# Minibinder swaps against an avian immunoglobulin V-set domain

An arginine stands out on one loop of this target, a long, charged side chain beside a surface rich in serines and hydrophobic residues. The target is an immunoglobulin V-set domain-containing protein from Neognathae, and the binder is a 74-residue design with two helices. All structures and binding effects here are computed, not measured at the bench.

Target sequence: MRPSNLLQLSQKSQSFLTFLSPGPKASGIVEQAPLYVNPQQGQSVNITCALKTPHEDEGIYLLKTHVQPEQVLYVSSQNASTVSPAFANRLEYSKEGKKIVITLHNLWRNDSDVYVCAGVVKNSSFLSASRSGTMMLIKGILLLVQS

Starting binder: MSKKKRKLRKEALDEFLKMVQKVQIEIFPKVMKSEDPEEIEKFLKKYQRKMEEIHETIAELVERRERELEEEEE

Predicted complex (target, then binder):
Amino acid sequence: MRPSNLLQLSQKSQSFLTFLSPGPKASGIVEQAPLYVNPQQGQSVNITCALKTPHEDEGIYLLKTHVQPEQVLYVSSQNASTVSPAFANRLEYSKEGKKIVITLHNLWRNDSDVYVCAGVVKNSSFLSASRSGTMMLIKGILLLVQS
Amino acid sequence: MSKKKRKLRKEALDEFLKMVQKVQIEIFPKVMKSEDPEEIEKFLKKYQRKMEEIHETIAELVERRERELEEEEE
């Protein structure tokens, strides 16, 4: 049985993603961190994705999957990128080979969702998606700042 | 890559996203409404277990469909 509190959960979630991988047949596994993040409105979050395959890839996606599935970001292996309009001025990324760090800025409640990294391996019949993605929950303080 | 394999890739992705959405619809509101860190941890562990089951199910589906496609070529 695991000990629990929010700090320990956050640290364990990073360890869990690092040490708990999919089954042995999962060529093209995407490693993603963090598992869970609870930023305040206006803050920024880093999502790290790494495509763990020796094979040549075509690119990496970041997808929103819960409320209305949509592509947030695509970065090709040649560093061409497409950013969804919802994040056009609020997203940065740094890609180095098969690893990408995506920074989402100025977050607000409607950004609450589960974000899943997915990689495309060239000439593969399947898309590799991260095991759990990143659950992002923004609990802003609406109340006192008036309308 | 063959047309049949590209179709299988799309079918697997569509099924994966559908299964993920159902799990997230069940679990995300509970995490969102909770302020108890132990309760949140329980929901996140349940979410991870369900996601593992989805990945296993999709992997088995793809393997079975690929085997079926190879048999059709014979």

Each mutant is made from the template, meaning the best design so far, and is compared with it.

## F16D/E41Y

The predicted status of F16D/E41Y is affinity greatly diminished versus the template. In the starting design, binder Phe16 rests on target Ala129 and binder Glu41 touches target Leu9. The mutant cannot be placed reliably on the target. Exchanging a contacting ring for a charge is plausibly costly, but the two swaps cannot be judged separately.

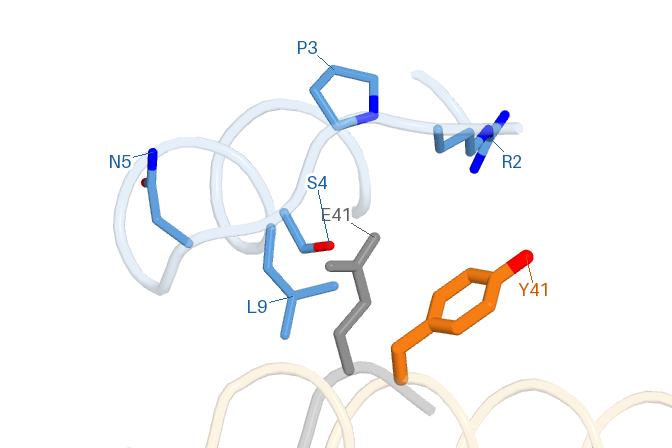
E41Y near target Asn5 and Leu9, with the old side chain gray, the new one orange and target residues blue. Only one of the repeated predictions is pictured each time, with dashes for its possible hydrogen bonds; the text follows the consensus of the predictions, so the two can differ.

## F28N/V31R

The modelled effect of F28N/V31R is reduced target engagement. Binder Phe28 and Val31, on the first helix, share a hydrophobic patch formed by target Met135 and Leu137. With both made polar, no dependable binding position emerges. The patch probably needs nonpolar cover, though either swap could be responsible.

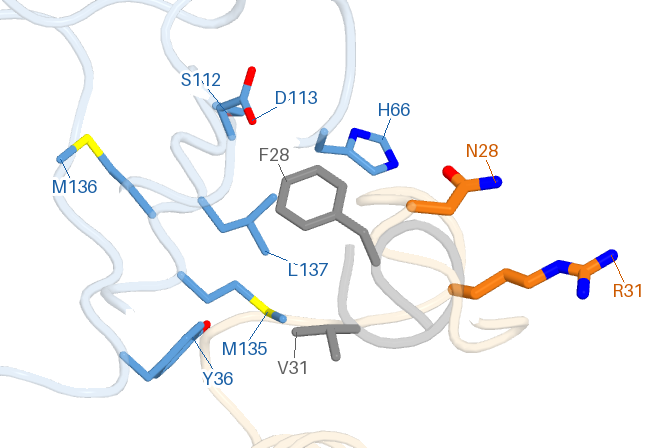
F28N/V31R with target Tyr36, Met135 and Leu137.

## L8E

Were the binder to take on L8E, the expected result would be essentially no change in binding. Binder Leu8 only grazes target Ser125, and glutamate finds no lasting partner. The binder shifts and loses contacts with target Phe126 and Ala129, yet this peripheral position seems to tolerate a charge. The template stays.

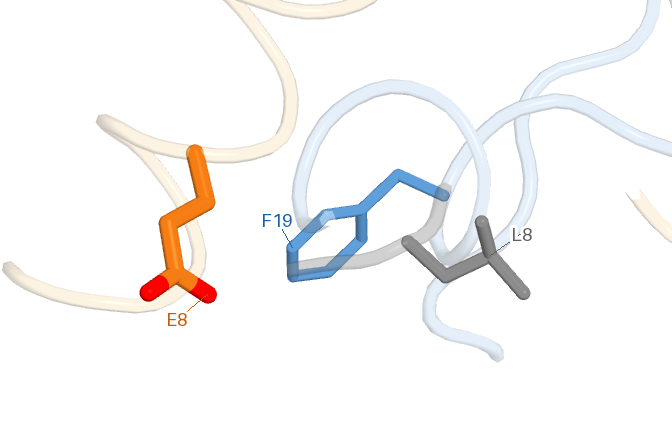
L8E with target Phe19.

## M51D

Per the model, M51D probably lowers affinity sharply. Binder Met51, on the second helix, lies against target Arg131 and Ser132, whereas the aspartate mutant has no well-defined placement. Although an acid beside an arginine looks attractive, this spot may need a long nonpolar side chain lying along the arginine.

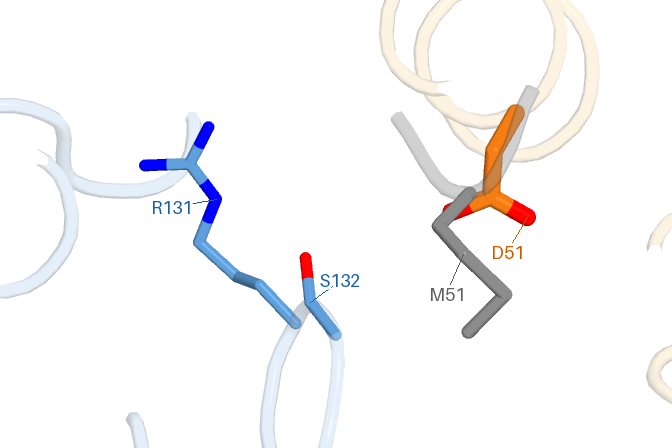
M51D with target Arg131 and Ser132.

## V62Q

V62Q likely makes the design a tighter binder than the template. Binder Val62, late in the second helix, makes no lasting contact. Glutamine hydrogen-bonds to the backbone of target Ser125 and Leu127 and nestles against Phe126 and Leu127. Its extra reach and its amide appear to suit the exposed backbone of this loop. This mutant becomes the template.

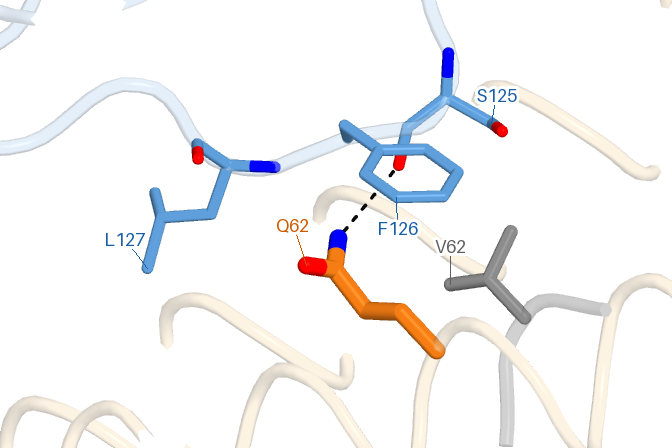
V62Q with target Ser125, Phe126 and Leu127.

## E52D

For E52D, the predicted status is improved affinity. Binder Glu52 hardly reaches target Arg131 in the current template, while aspartate forms a salt bridge with it. The charge is unchanged, so the shorter side chain presumably positions it better. Elsewhere, binder Leu13 gains contact with target Leu63, and binder Met51 slips off the arginine. E52D is carried forward.

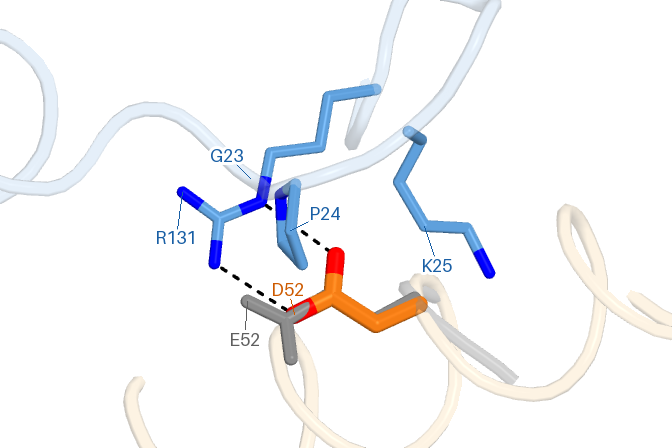
E52D with target Pro24, Lys25 and Arg131.

## E53Q

The computed effect of E53Q on target engagement is a reduction. Neither glutamate nor glutamine at binder position 53 holds a steady contact with the target. The swap removes a negative charge, but the contacts do not explain the result, and Glu53 stays.

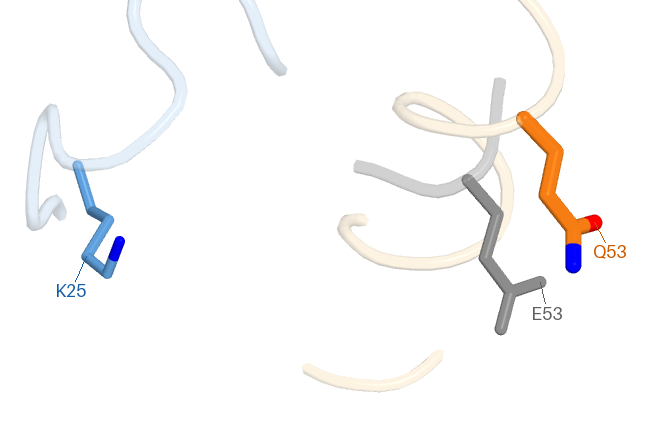
E53Q with target Lys25.

## Q24R

Were the binder to adopt Q24R, the prediction would be a loss of binding. Binder Gln24 hydrogen-bonds to target Thr65 and Asp113 and leans on Val114. Arginine instead reaches the backbone of target His66 and lies against Val67. The binder moves, and its Lys5 and Arg9 come away from target Ser125. Arginine may be too large for the space that glutamine occupies.

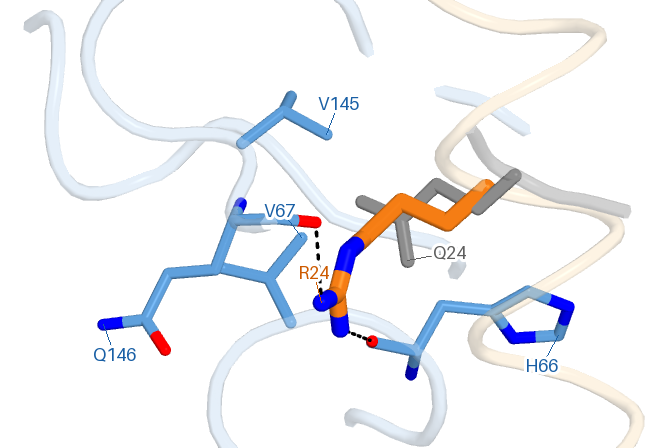
Q24R with target His66 and Val67.

## E66D

According to the model, E66D probably weakens binding greatly. Binder Glu66 hydrogen-bonds to target Ser125, whereas aspartate merely brushes target Lys25. The binder repositions, and its Gln62 also loses a bond to the Ser125 backbone. The same shortening that helps at position 52 seems here to leave the carboxylate out of reach of its partner.

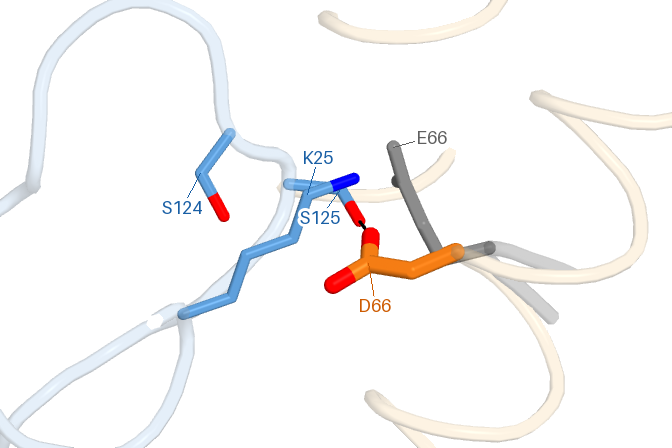
E66D with target Lys25, Ser124 and Ser125.

## Y47R

Y47R is expected to make a much looser binder. Binder Tyr47 packs against target Leu35, Ser132 and Met135 and hydrogen-bonds to the Ser132 backbone. Arginine keeps that bond but trades the packing for contact with target Val114. The binder shifts, losing contacts with target Tyr36, Leu63 and Asp113 while gaining others around His66. The hydrogen bond alone apparently cannot stand in for the ring.

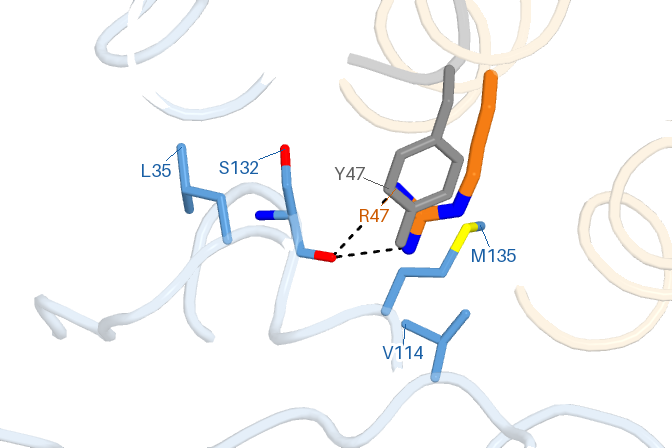
Y47R with target Leu35, Val114, Ser132 and Met135.

## F16Y/D52S

The modelled status of F16Y/D52S is affinity far below the template's. Binder Phe16 sits among target Val116, Leu127 and Ala129, but tyrosine contacts target Leu20 instead as the binder moves. Binder Ser52 offers target Arg131 a hydrogen bond in place of the salt bridge. A hydroxyl in a nonpolar patch and a lost charge pair could each contribute.

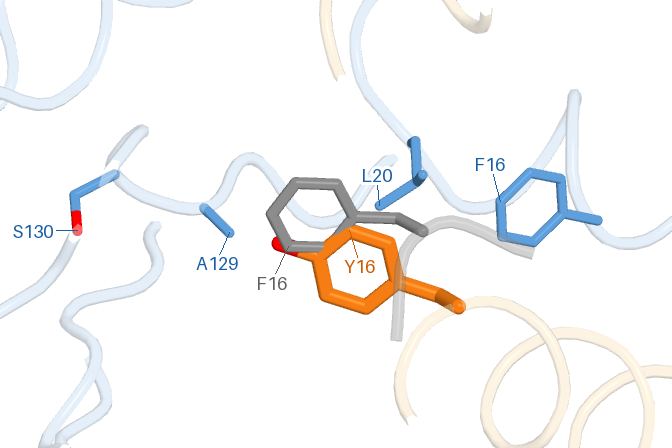
F16Y, one of the two swaps, with target Phe16, Leu20 and Ala129.

## F28Y/H55I

The predicted effect of F28Y/H55I is improved target engagement. Binder Tyr28 keeps phenylalanine's contact with target Met135, moves from Ser112, Asp113 and Leu137 to His66 and Val114, and adds a hydrogen bond to the Met136 backbone. Binder Ile55 retains histidine's packing on target Ser27, Ala129 and Arg131 without its backbone hydrogen bonds.

The binder resettles, bringing its Leu13 onto target Tyr61 and its Phe16 onto target Leu63. The new bond or the more hydrophobic packing may help, but neither swap is tested alone. Both enter the template.

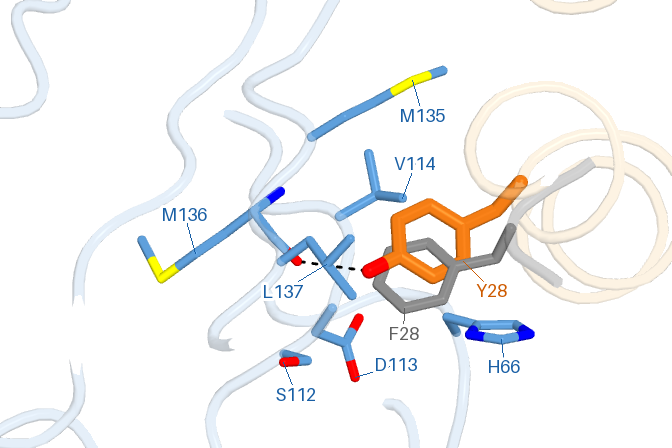
F28Y, one of the two swaps, with target His66, Val114, Met135 and Met136.

## V20A

With V20A, the expected result is about the same binding. Binder Val20 rests on target Thr65, which alanine only skims. Contacts elsewhere are both gained and lost, and valine's extra bulk seems to matter little. The template keeps Val20.

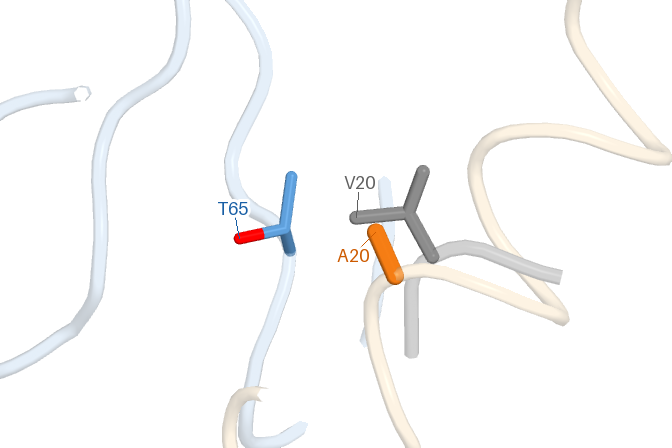
V20A with target Thr65.

## L13M/Q24A

Per the model, L13M/Q24A probably leaves affinity about where it is. Binder Met13 covers target Tyr61, Leu63 and Leu127 just as leucine does. Binder Ala24 loses glutamine's hydrogen bond to target Thr65 and touches only His66. Unless the swaps offset each other, that bond is dispensable, which fits the idea that Q24R suffers from bulk. Neither swap is kept.

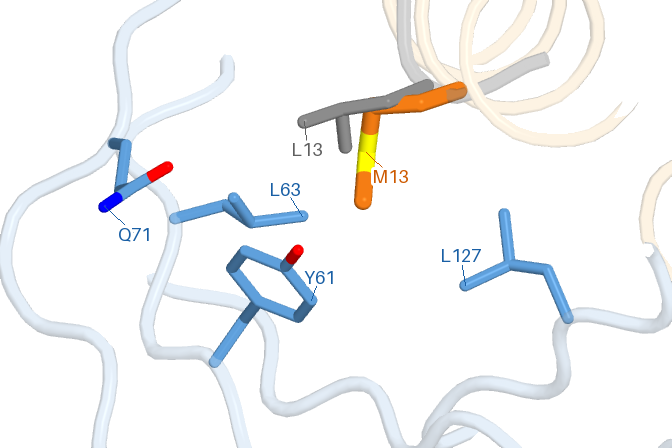
L13M, made alongside Q24A, with target Tyr61, Leu63 and Leu127.

## K5L/L13M

K5L/L13M likely makes the design a far looser binder. Binder Met13 again keeps leucine's partners. Binder Leu5 settles against target Asn123, Ser124 and Ser125, a stretch that lysine scarcely touches, while binder Val31 and Leu44 lose contact with target Phe16. Since L13M appears tolerated in the previous mutant, suspicion falls on K5L, although it is not isolated. Leucine may be a poor match for this polar loop despite the added contact.

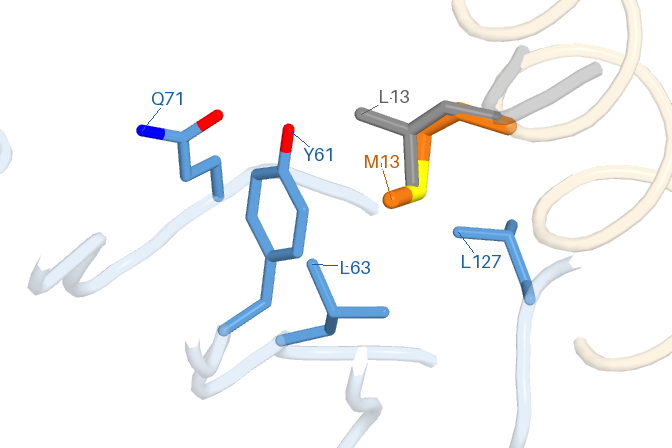
L13M, made alongside K5L, with target Tyr61, Leu63 and Leu127.

## K45E

The computed status of K45E is affinity retained. Binder Lys45 lies against target Phe19, and glutamate does the same while also touching Pro22. The contact probably relies on the hydrocarbon stem that both side chains share, rather than on charge. The template is unchanged.

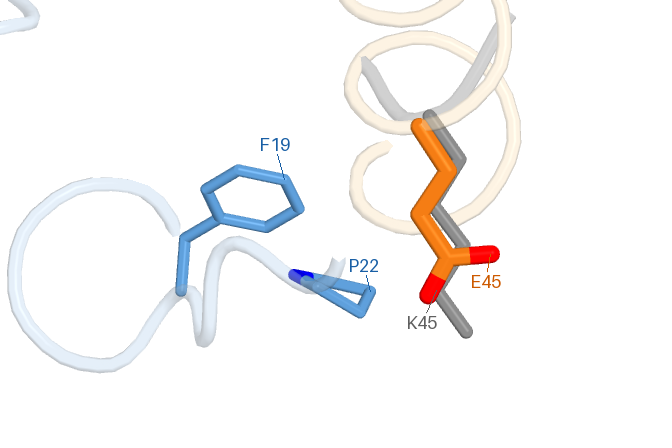
K45E with target Phe19 and Pro22.

## L13N

The modelled effect of L13N is greatly reduced target engagement. Binder Leu13 fills the patch formed by target Tyr61, Leu63 and Leu127, and with asparagine the model finds no convincing arrangement. Methionine preserves these contacts, so the requirement seems to be a sizeable hydrophobic side chain, which a small amide cannot supply.

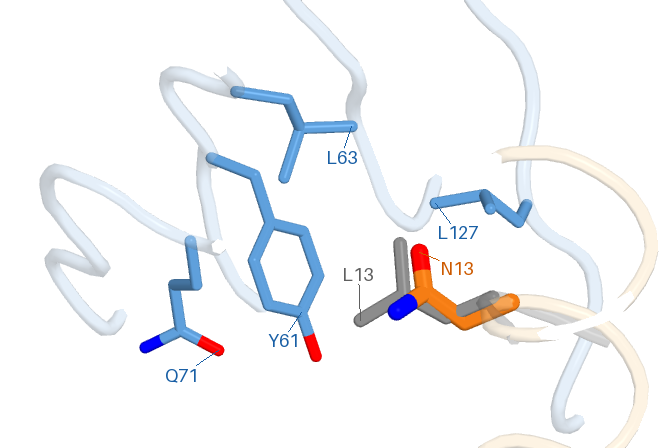
L13N with target Tyr61, Leu63 and Leu127.

## Y47L

Were the binder to carry Y47L, the predicted result would be weaker binding. Leucine at binder position 47 loses tyrosine's hydrogen bond to the target Ser132 backbone and its packing on Met135, only grazing Arg131 and Ser132. Binder Tyr28 also loses its bond to target Met136. Taken with Y47R, this suggests that the site favors ring and polar tip together.

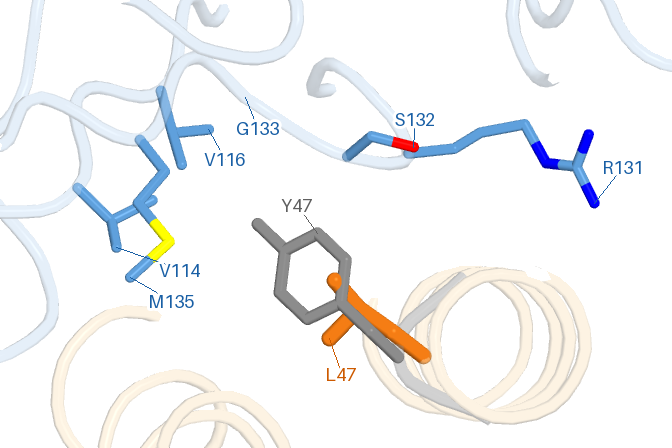
Y47L with target Arg131, Ser132 and Met135.

## What the target wants from a binder

The best design overall carries F28Y/E52D/H55I/V62Q. It is predicted to bind far better than the starting design, and its interface is modelled with confidence.

Final binder: MSKKKRKLRKEALDEFLKMVQKVQIEIYPKVMKSEDPEEIEKFLKKYQRKMDEIIETIAELQERRERELEEEEE

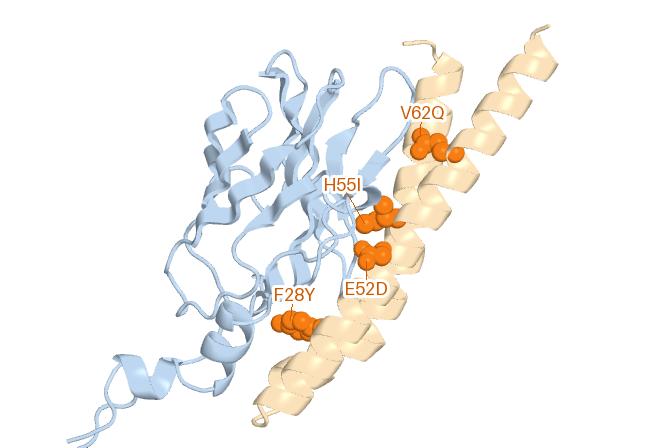
The whole final complex, with the target pale blue, the binder pale orange and the side chains that differ from the start as orange spheres.

On the binder's first helix, the predictions favor hydrophobic cover. Leu13, or probably methionine, fits target Tyr61, Leu63 and Leu127, and binder Phe16 sits next to it on target Val116 and Ala129. Around target Met135, the favored binder residues are Tyr28 and Tyr47, each pairing a ring with a backbone hydrogen bond, along with nonpolar Val31.

At target Arg131, they favor a salt bridge from binder Asp52, flanked by nonpolar Met51 and Ile55. The target loop from Ser125 to Leu127 suits long polar side chains, supplied by binder Gln62 and Glu66. Support for positions 16, 28, 31 and 55 comes only from paired swaps.

Binder positions 8, 20 and 45 appear tolerant of the swaps tried. The predictions argue against small polar or charged residues at 13 and 51, arginine at 24, replacing Tyr47, shortening Glu66, neutralizing Glu53 and, less certainly, putting leucine at 5.